# Minibinder design against a putative Streptomycetaceae restriction endonuclease domain-containing protein

Target sequence: MTVLDRIWRDVEAQTNIEGYVVEIIDGKVIMTPQSPVQSNTIRSLIRQAERELGEEVPLVFDVGIDFPGETSLAPDIAILDLDAQPRGKRYVYMDVVAVIEVVSTKDDPNDYGTKVAKYSHFGIETYLIVDPFTRICTLHEGSGPEGYGKSTAFAYGDVVTMDLADGRKFAVDTSGFPGENGK

Starting binder sequence: SEEYRKKRYELRKAFRKIVREAEEKGIPYEEYELEVKDPIAEKLGMPVEELKEALEELREEYEEIVGQ

A model of the two together, with the target as the first chain:
């Protein structure tokens, strides 16, 4: 029994985690509430991915992705390598070709800080942050141990093209994304 | 560099294929052999010894993930 498996078992035994995304960052449990705007944005992203990358495109949402350092993240969307296979209920990060996070909490320090560092360090080549509060999308590209080499801001309404590590391209149309109140 | 990132992706893909094949045979990942005389070395344009070292580094990282 690994430490990560024990933490997940303890979390899964809790009955009050409904409506939250649960992640483990450096051995610490992080719970983030979901929002309707986030949910509708994710639905749009999934439908677009299926149209552009294929109806059977390998992707998961709210599924744990395991990293070294007692870390298991559950990105809103993980686009997977075409031959990816789960390990039990989760995937290892090596099977992930791109990640999309939709911000559910204004100025979330994990989406904009901690996760940027981890995804870059472990070679997630393309990381897209979709922020309904600012109506800005941030595309991170060119992963490296000290951070992404390129980060570009796009306003909602733009098309944001994600170049995936396996050569696929996903052009995200942001024109229909809902914004958060208090905007 | 872009060349480095493409090579890293191909190495990970090769490693995951080895793991998947071992798991299909019921072999624990820590007991499978990283075959470095496979066509993989030719496809990546790497000396066999360099490829073997890179795959062993990936195995160590994978062991951390599955052992944590």
């Amino acid at each position: 029994m690994t430490v990560l498996d024990r933490i997940w078992r303890d979390v899964e035994a809790q009955t009050n985690i409904e409506g939250y995304v649960v992640e483990i960052i450096d051995g610490k449990v992080i719970m983030t509430p979901q929002s309707p705007v986030q949910s509708n944005t994710i639905r749009s992203l999934i439908r677009q991915a299926e149209r552009e990358l294929g109806e059977e495109v390998p992707l998961v949402f709210d599924v744990g992705i395991d990293f070294p350092g007692e870390t298991s993240l559950a990105p809103d969307i993980a686009i997977l390598d075409l031959d990816a296979q789960p390990r039990g209920k989760r995937y290892v990060y090596m099977d992930v070709v791109a990640v999309i996070e939709v911000v559910s909490t204004k100025d979330d320090p994990n989406d904009y800080g901690t996760k940027v560092a981890k995804y870059s360090h472990f070679g997630i080549e393309t990381y897209l942050i979709v922020d309904p509060f600012t109506r800005i999308c941030t595309l991170h590209e060119g992963s490296g141990p000290e951070g992404y080499g390129k980060s570009t801001a796009f306003a909602y309404g733009d098309v944001v093209t994600m170049d995936l590590a396996d050569g696929r391209k996903f052009a995200v149309d942001t024109s229909g994304f809902p914004g958060e109140n208090g905007k | 560099s872009e060349e480095y990132r493409k090579k890293r992706y191909e190495l990970r893909k090769a490693f995951r294929k080895i793991v998947r094949e071992a798991e299909e045979k019921g072999i624990p990942y820590e007991e499978y052999e990283l075959e470095v005389k496979d066509p993989i070395a030719e496809k990546l344009g790497m000396p066999v010894e360099e490829l073997k070292e890179a795959l062993e580094e990936l195995r160590e990282e994978y062991e951390e993930i599955v052992g944590q």

All structures and effects described here are predictions from a structural model and have not been verified by measurement.

## 1. R16→E + Q68→V

This mutant is predicted to be neutral, so the starting sequence remains the working design. In binder helix 1, R16 packs against target V92 and M94 and forms a salt bridge with target D95. Glutamate keeps only the M94 contact and puts a negative charge near target D81 and D95, a tolerance the contacts do not explain. Binder residue 68 has no steady contact in either form.

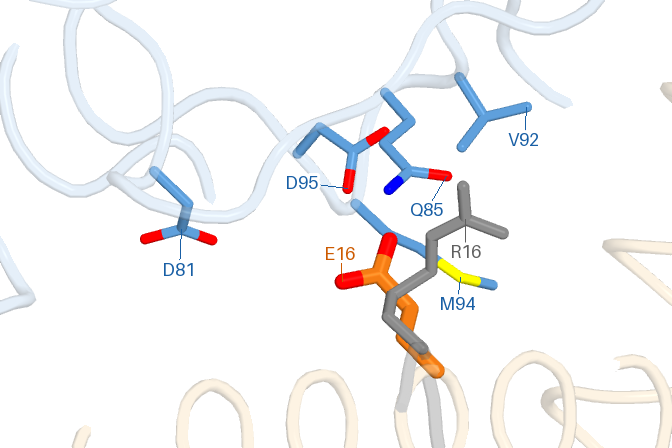
R16→E near target D81, M94 and D95, with the old side chain in gray, the new one in orange and target residues in blue. Each close-up shows one of several predicted models, with close polar atoms joined by dashes; the discussion ignores those that don't recur across predictions.

## 2. R5→I + F15→W + I65→E

Predicted binding is much weaker, and the model cannot place the binder reliably. In the working design, R5 pairs with target E125, F15 rests on target M94, and I65 in helix 3 lies against target D66, F67, P68 and Y93. A carboxylate probably suits that last, largely nonpolar patch poorly, though the lost positive charge or the bulkier tryptophan may also contribute.

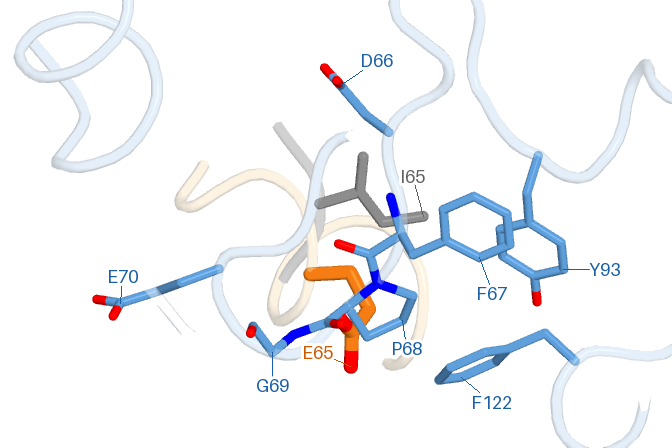
I65→E laid onto the earlier pose, beside target D66, F67, P68 and Y93.

## 3. Y9→L + Y62→D

The pair is predicted to destabilize the complex, and the binder adopts a different pose. Y9 hydrogen-bonds to target D81 and packs against D81, A165 and D166, whereas leucine, which has no polar group, touches target E125 instead. Y62 covers target R87, V92 and M94, while aspartate meets target F122 and hydrogen-bonds to Y93. The two rings may help hold the original orientation.

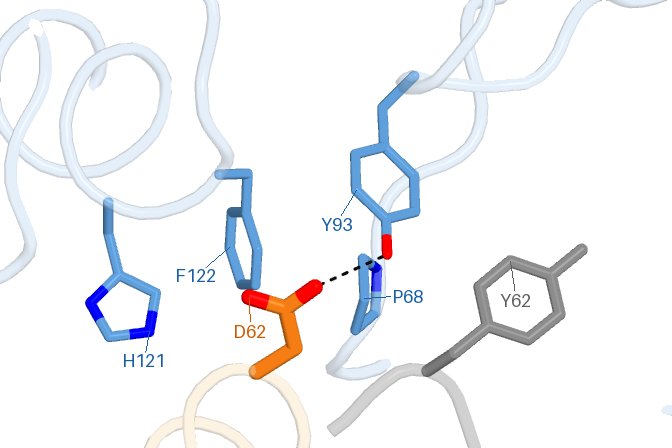
Y62→D near target Y93 and F122, with the old binder laid onto the new pose.

## 4. R8→F + R12→A + L58→F

This mutant is a far poorer predicted binder. Phenylalanine at 8 trades a salt bridge with target E125 and a hydrogen bond to target S143 for packing on target F122 and G123. Alanine at 12 touches target M94 but cannot make arginine's hydrogen bonds to the F122 and G123 backbone. Residue 58 stays on M94. Binder R16 gains salt bridges with target D81 and D83, apparently too little to offset the lost polar contacts.

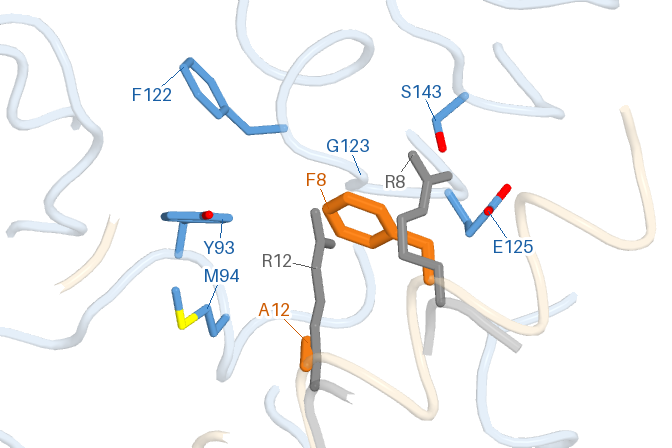
R8→F + R12→A beside target M94, F122, G123, E125 and S143.

## 5. R12→E + F15→Y + R16→A

Predicted affinity is much lower. Glutamate at 12 cannot donate hydrogen bonds to the target backbone at F122 and G123, and packs on target M94, as tyrosine at 15 does. Alanine at 16 has no steady contact, and binder R8 also loses target E125 and S143. Since mutant 1 tolerates losing R16, position 12 is the likelier cause, although it is not isolated.

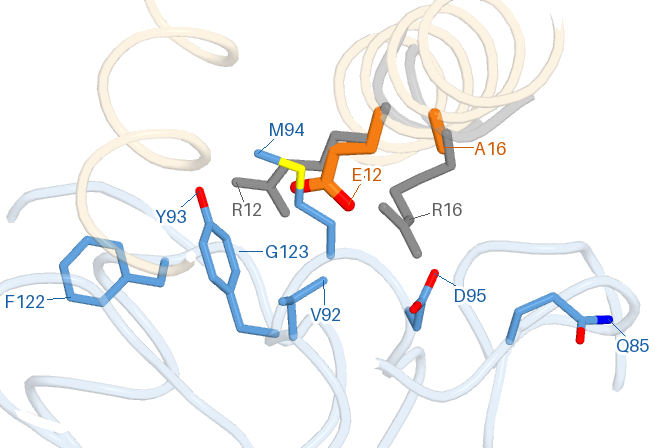
R12→E + R16→A near target M94, D95, F122 and G123.

## 6. R16→K + E23→F

These replacements are predicted to be strongly deleterious. Lysine gives up target V92 but keeps M94 and D95, adding salt bridges with target D81 and D83 and a hydrogen bond to the M94 backbone. Binder residue 23 has no steady target contact before or after. The contacts do not account for the decline.

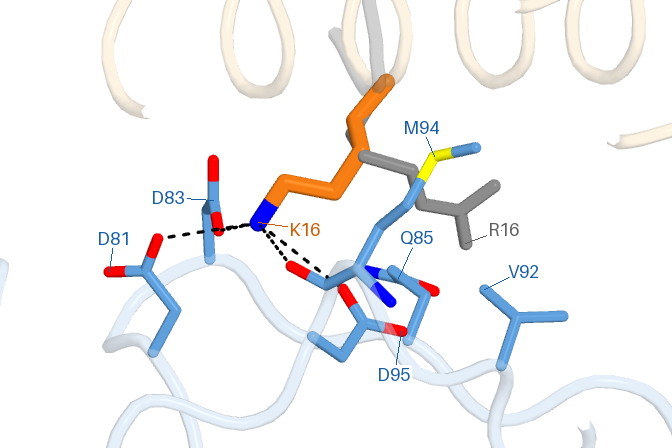
R16→K among target D81, D83, M94 and D95.

## 7. R8→W + E64→Q + I65→R

The mutant is predicted to destabilize the complex greatly, and no dependable pose emerges. Tryptophan removes the charge that pairs with target E125. Glutamine is a mild change for E64, which touches target P68 and the G69 backbone. Arginine puts a long, charged side chain where I65 meets target F67, P68 and Y93, plausibly a poor match for those rings.

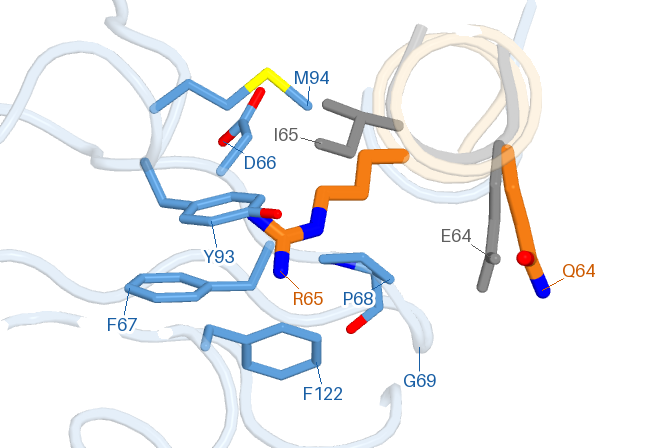
I65→R + E64→Q laid onto the earlier pose, near target F67, P68, G69 and Y93.

## 8. R20→I + E64→G

Predicted affinity is about the same, and neither replacement is kept. Isoleucine packs on target Q85 as R20 does, and binder R16 gains a hydrogen bond to the Q85 backbone. Glycine gives up the contacts of E64 with target P68 and G69, which suggests they contribute little.

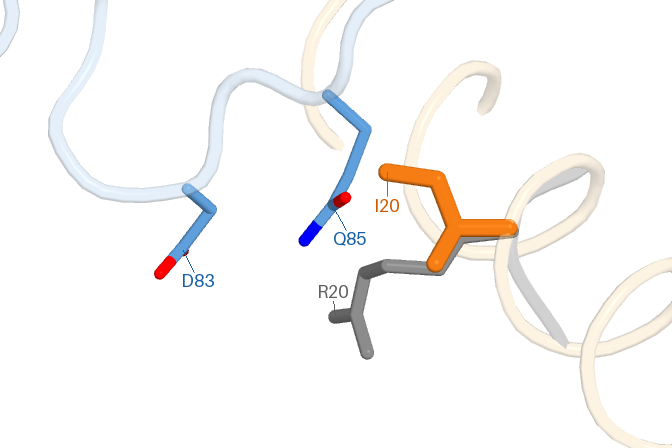
R20→I beside target D83 and Q85.

## 9. K13→E + F15→M

Predicted binding is weaker. K13 forms salt bridges with target D81 and D83, and glutamate replaces that attraction with a like charge near D81. Methionine keeps the contact of F15 with target M94. Binder R12 picks up D81 and the target backbone at M94 and V96, while binder R5 and R8 lose their salt bridges with target E125. The charge reversal may be disturbing how helix 1 sits.

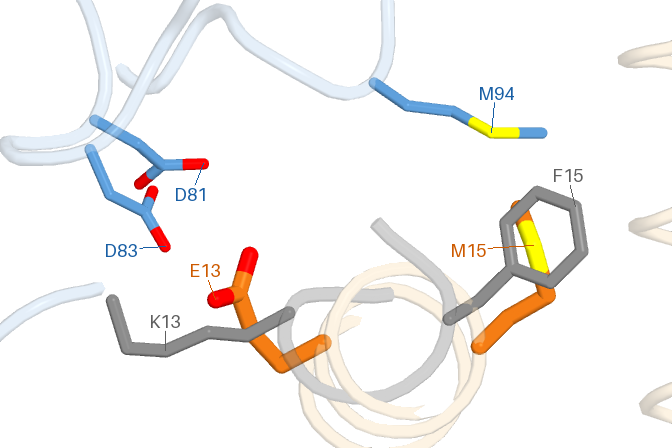
K13→E + F15→M facing target D81, D83 and M94.

## 10. K6→R + E61→D + V66→T

This combination is predicted to be strongly beneficial and becomes the working design. In helix 3, the shorter aspartate keeps the contact with target P68 and the hydrogen bond to target Y93, and now also packs against Y93. Threonine leaves target R87, where V66 rests, and only grazes target T2 and V92. Binder residue 6 has no steady contact either way.

In helix 1, R16 moves from target V92 to a salt bridge with target D81, R8 swaps target E125 for the H121 backbone, and R20 leaves target Q85. A closer fit around Y93 is a plausible source of the gain, but no single replacement can be credited.

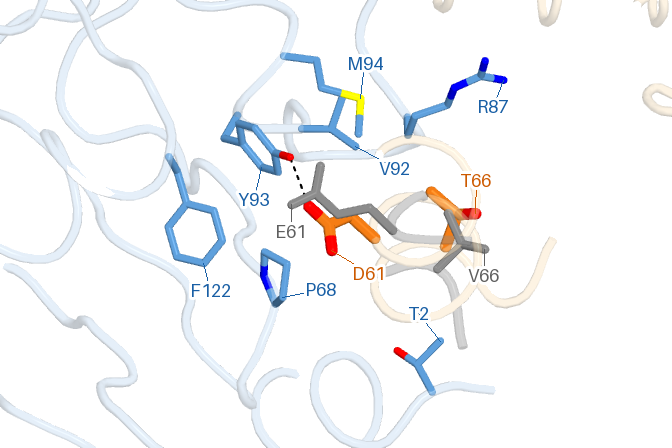
E61→D + V66→T near target T2, P68, R87, V92 and Y93.

## 11. R5→Q + Y9→F + E23→H

Against the new working design, predicted affinity is far lower. Phenylalanine keeps the packing on target D81, A165 and D166 but lacks the hydroxyl that bonds to D81. Glutamine at 5 exchanges a salt bridge with target E125 for hydrogen bonds to target S143. Histidine at 23 loses the salt bridge that E23 now makes with target R87. Any of these polar losses could matter.

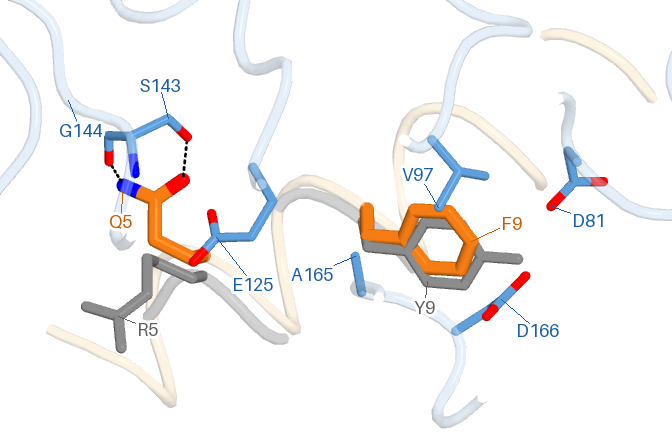
Y9→F + R5→Q near target D81, E125, S143, A165 and D166.

## 12. Y9→R + D61→E + T66→V

This is a much poorer predicted binder. Arginine at 9 forms a salt bridge with target D81 and touches target A165, but loses the ring's packing on D81 and D166. The other replacements restore starting residues: E61 no longer packs on target Y93, and V66 returns to target R87. Binder R16 also shifts from D81 back to target V92. This fits a role for D61 or T66 in the earlier gain, though the change at 9 clouds the comparison.

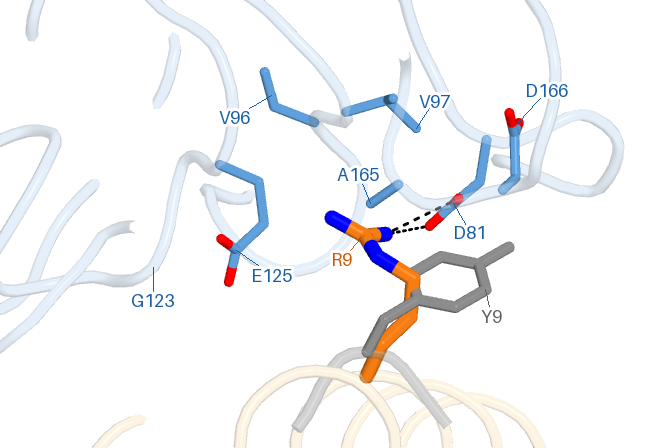
Y9→R beside target D81, A165 and D166.

## 13. R8→S + I65→H

Predicted binding is far weaker, with no trustworthy pose. Serine is probably too short to reach target S143 and the H121 backbone as R8 does. Histidine brings a flat, polar ring to the site that I65 fills against target F67, P68 and Y93, and may fit it less well.

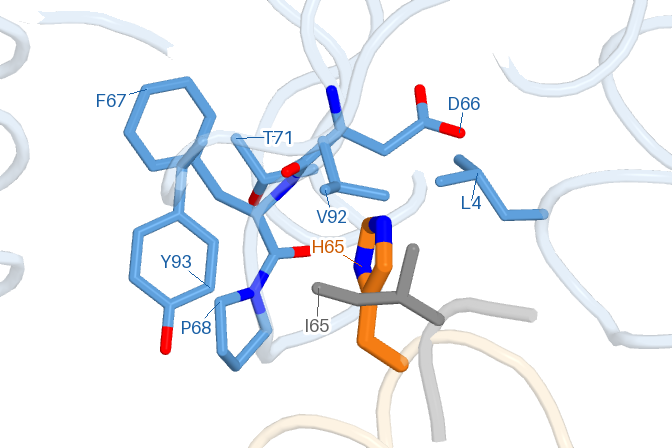
I65→H near target D66, F67, P68 and Y93.

## 14. Y9→H + L11→I

The pair is predicted to stabilize the complex, and both replacements enter the working design. Like tyrosine, histidine offers a ring with a polar group, and it keeps the hydrogen bond to target D81 and the packing on D81, A165 and D166. Binder residue 11 has no steady target contact.

Binder R8 trades the target H121 backbone for its salt bridge with E125, while R5 stops packing on target G142 and R16 on target M94. The smaller ring or the isoleucine may help helix 1 settle, but the contacts do not clearly explain the gain.

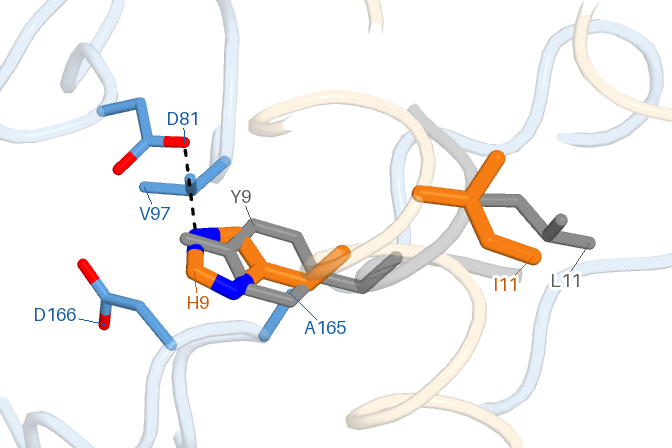
Y9→H + L11→I, shown with target D81, V97, A165 and D166.

## 15. K13→I + D61→L + I65→R

The effect is predicted to be severely deleterious, and the binder's placement becomes uncertain. Isoleucine cannot form the salt bridges of K13 with target D81 and D83, and leucine cannot hydrogen-bond to target Y93. Arginine again replaces the compact nonpolar residue facing target F67 and P68. Both contacting helices are altered, so the causes cannot be separated.

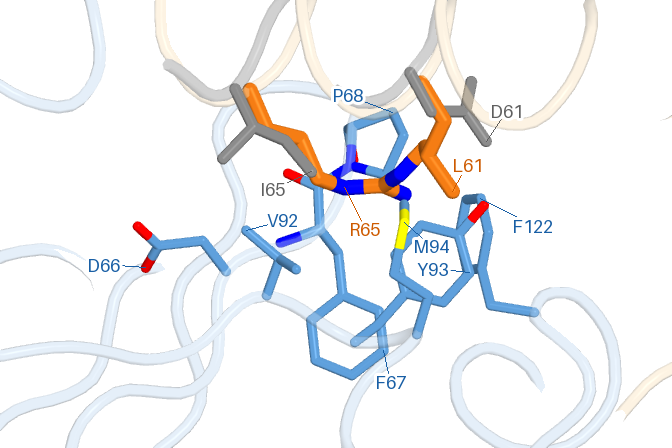
D61→L + I65→R laid onto the earlier pose, near target F67, P68 and Y93.

## 16. H9→S + T66→N

Predicted affinity drops sharply. Serine still hydrogen-bonds to target D81 and touches target A165 and D166, but no longer packs against D81. T66 rests on target R87 in the current working design, and asparagine only brushes it. Binder R5 and R12 also lose packing on target E125 and G123, respectively. Taken with the other replacements at 9, this suggests that the site favors a ring and a hydrogen bond together.

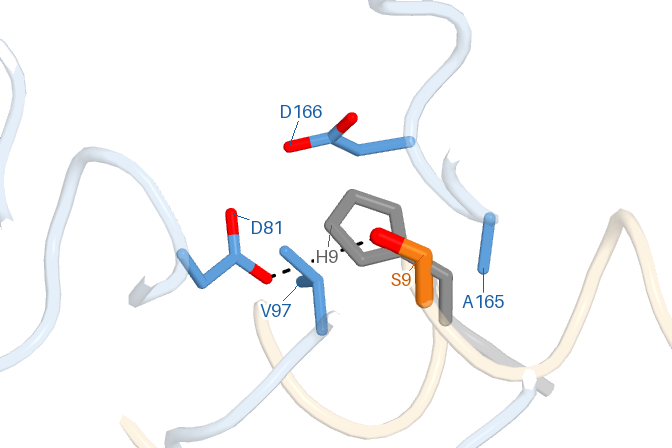
H9→S beside target D81, A165 and D166.

## 17. R12→N + F15→I

This mutant is a poorer predicted binder. R12 lies along target Y93, M94 and G123 and hydrogen-bonds to the target backbone at F122 and G123. The shorter asparagine keeps only M94, which isoleucine at 15 scarcely reaches. Binder R8 loses target E125 and S143, and H9 loses its hydrogen bond to target D81. As in mutants 4 and 5, the reach of R12 may be what holds helix 1 in place.

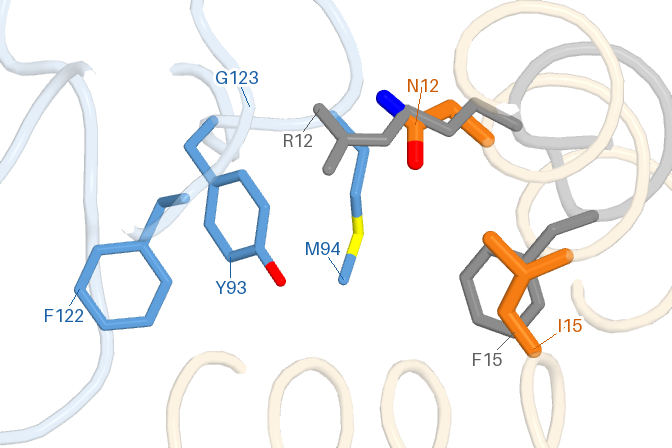
R12→N + F15→I near target Y93, M94, F122 and G123.

## 18. K13→R + Y62→D + T66→D

These replacements are predicted to destabilize the complex substantially. Arginine at 13 preserves the salt bridges with target D81 and D83, and both new aspartates pair with target R87. However, residue 62 loses target V92 while keeping M94, and binder H9 stops packing on target D81. Exposed salt bridges probably repay little of the cost of removing an aromatic ring from a nonpolar surface.

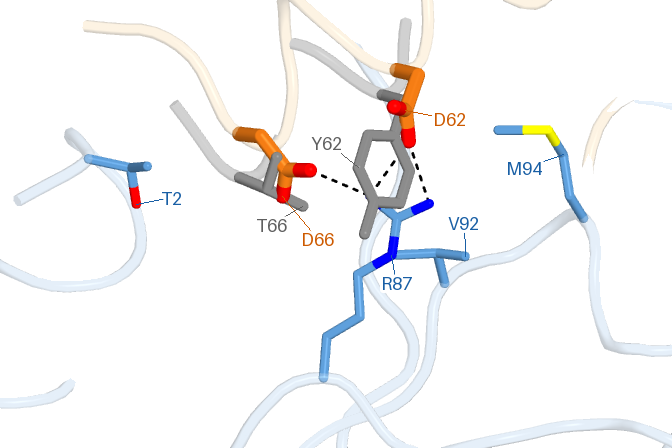
Y62→D + T66→D around target R87, V92 and M94.

## The final design

Mutant 14 is the best design overall, carrying K6→R + Y9→H + L11→I + E61→D + V66→T. Its predicted binding is much stronger than that of the starting design, and its interface is modelled with confidence.

Final binder sequence: SEEYRRKRHEIRKAFRKIVREAEEKGIPYEEYELEVKDPIAEKLGMPVEELKEALEELREDYEEITGQ

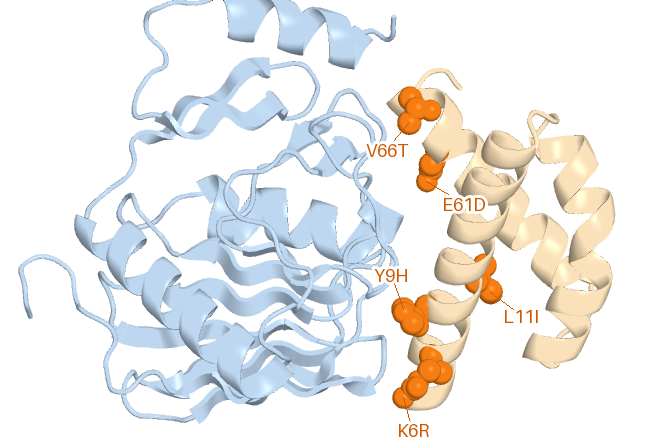
The final complex, with the target in pale blue, the binder in pale orange and side chains that differ from the start as orange spheres.

## What this target favors

Every mutant combines replacements, so preferences at single positions are inferences. Along binder helix 1, the predictions favor arginine at 5 and 8 near target E125, arginine at 12 reaching the target backbone at F122 and G123, and a positive charge at 13 for target D81 and D83. Position 9 does best with a ring that can hydrogen-bond to D81, and histidine is present in the best design. R16 makes extensive contacts, but its mixed results leave the need for its charge unsettled.

Around target V92 and M94, the predictions favor nonpolar cover from binder F15, L58 and Y62. Helix 3 also does best with aspartate at 61 against target Y93, isoleucine at 65 against target F67, P68 and Y93, and threonine at 66. Binder positions 20, 64 and 68 appear tolerant.

The clearest thing to avoid is a polar or charged residue at 65, since every mutant with one lacks a reliable pose. The predictions also disfavor replacing R8 or R12, removing the positive charge at 13, and trading the rings at 9 or 62 for salt bridges.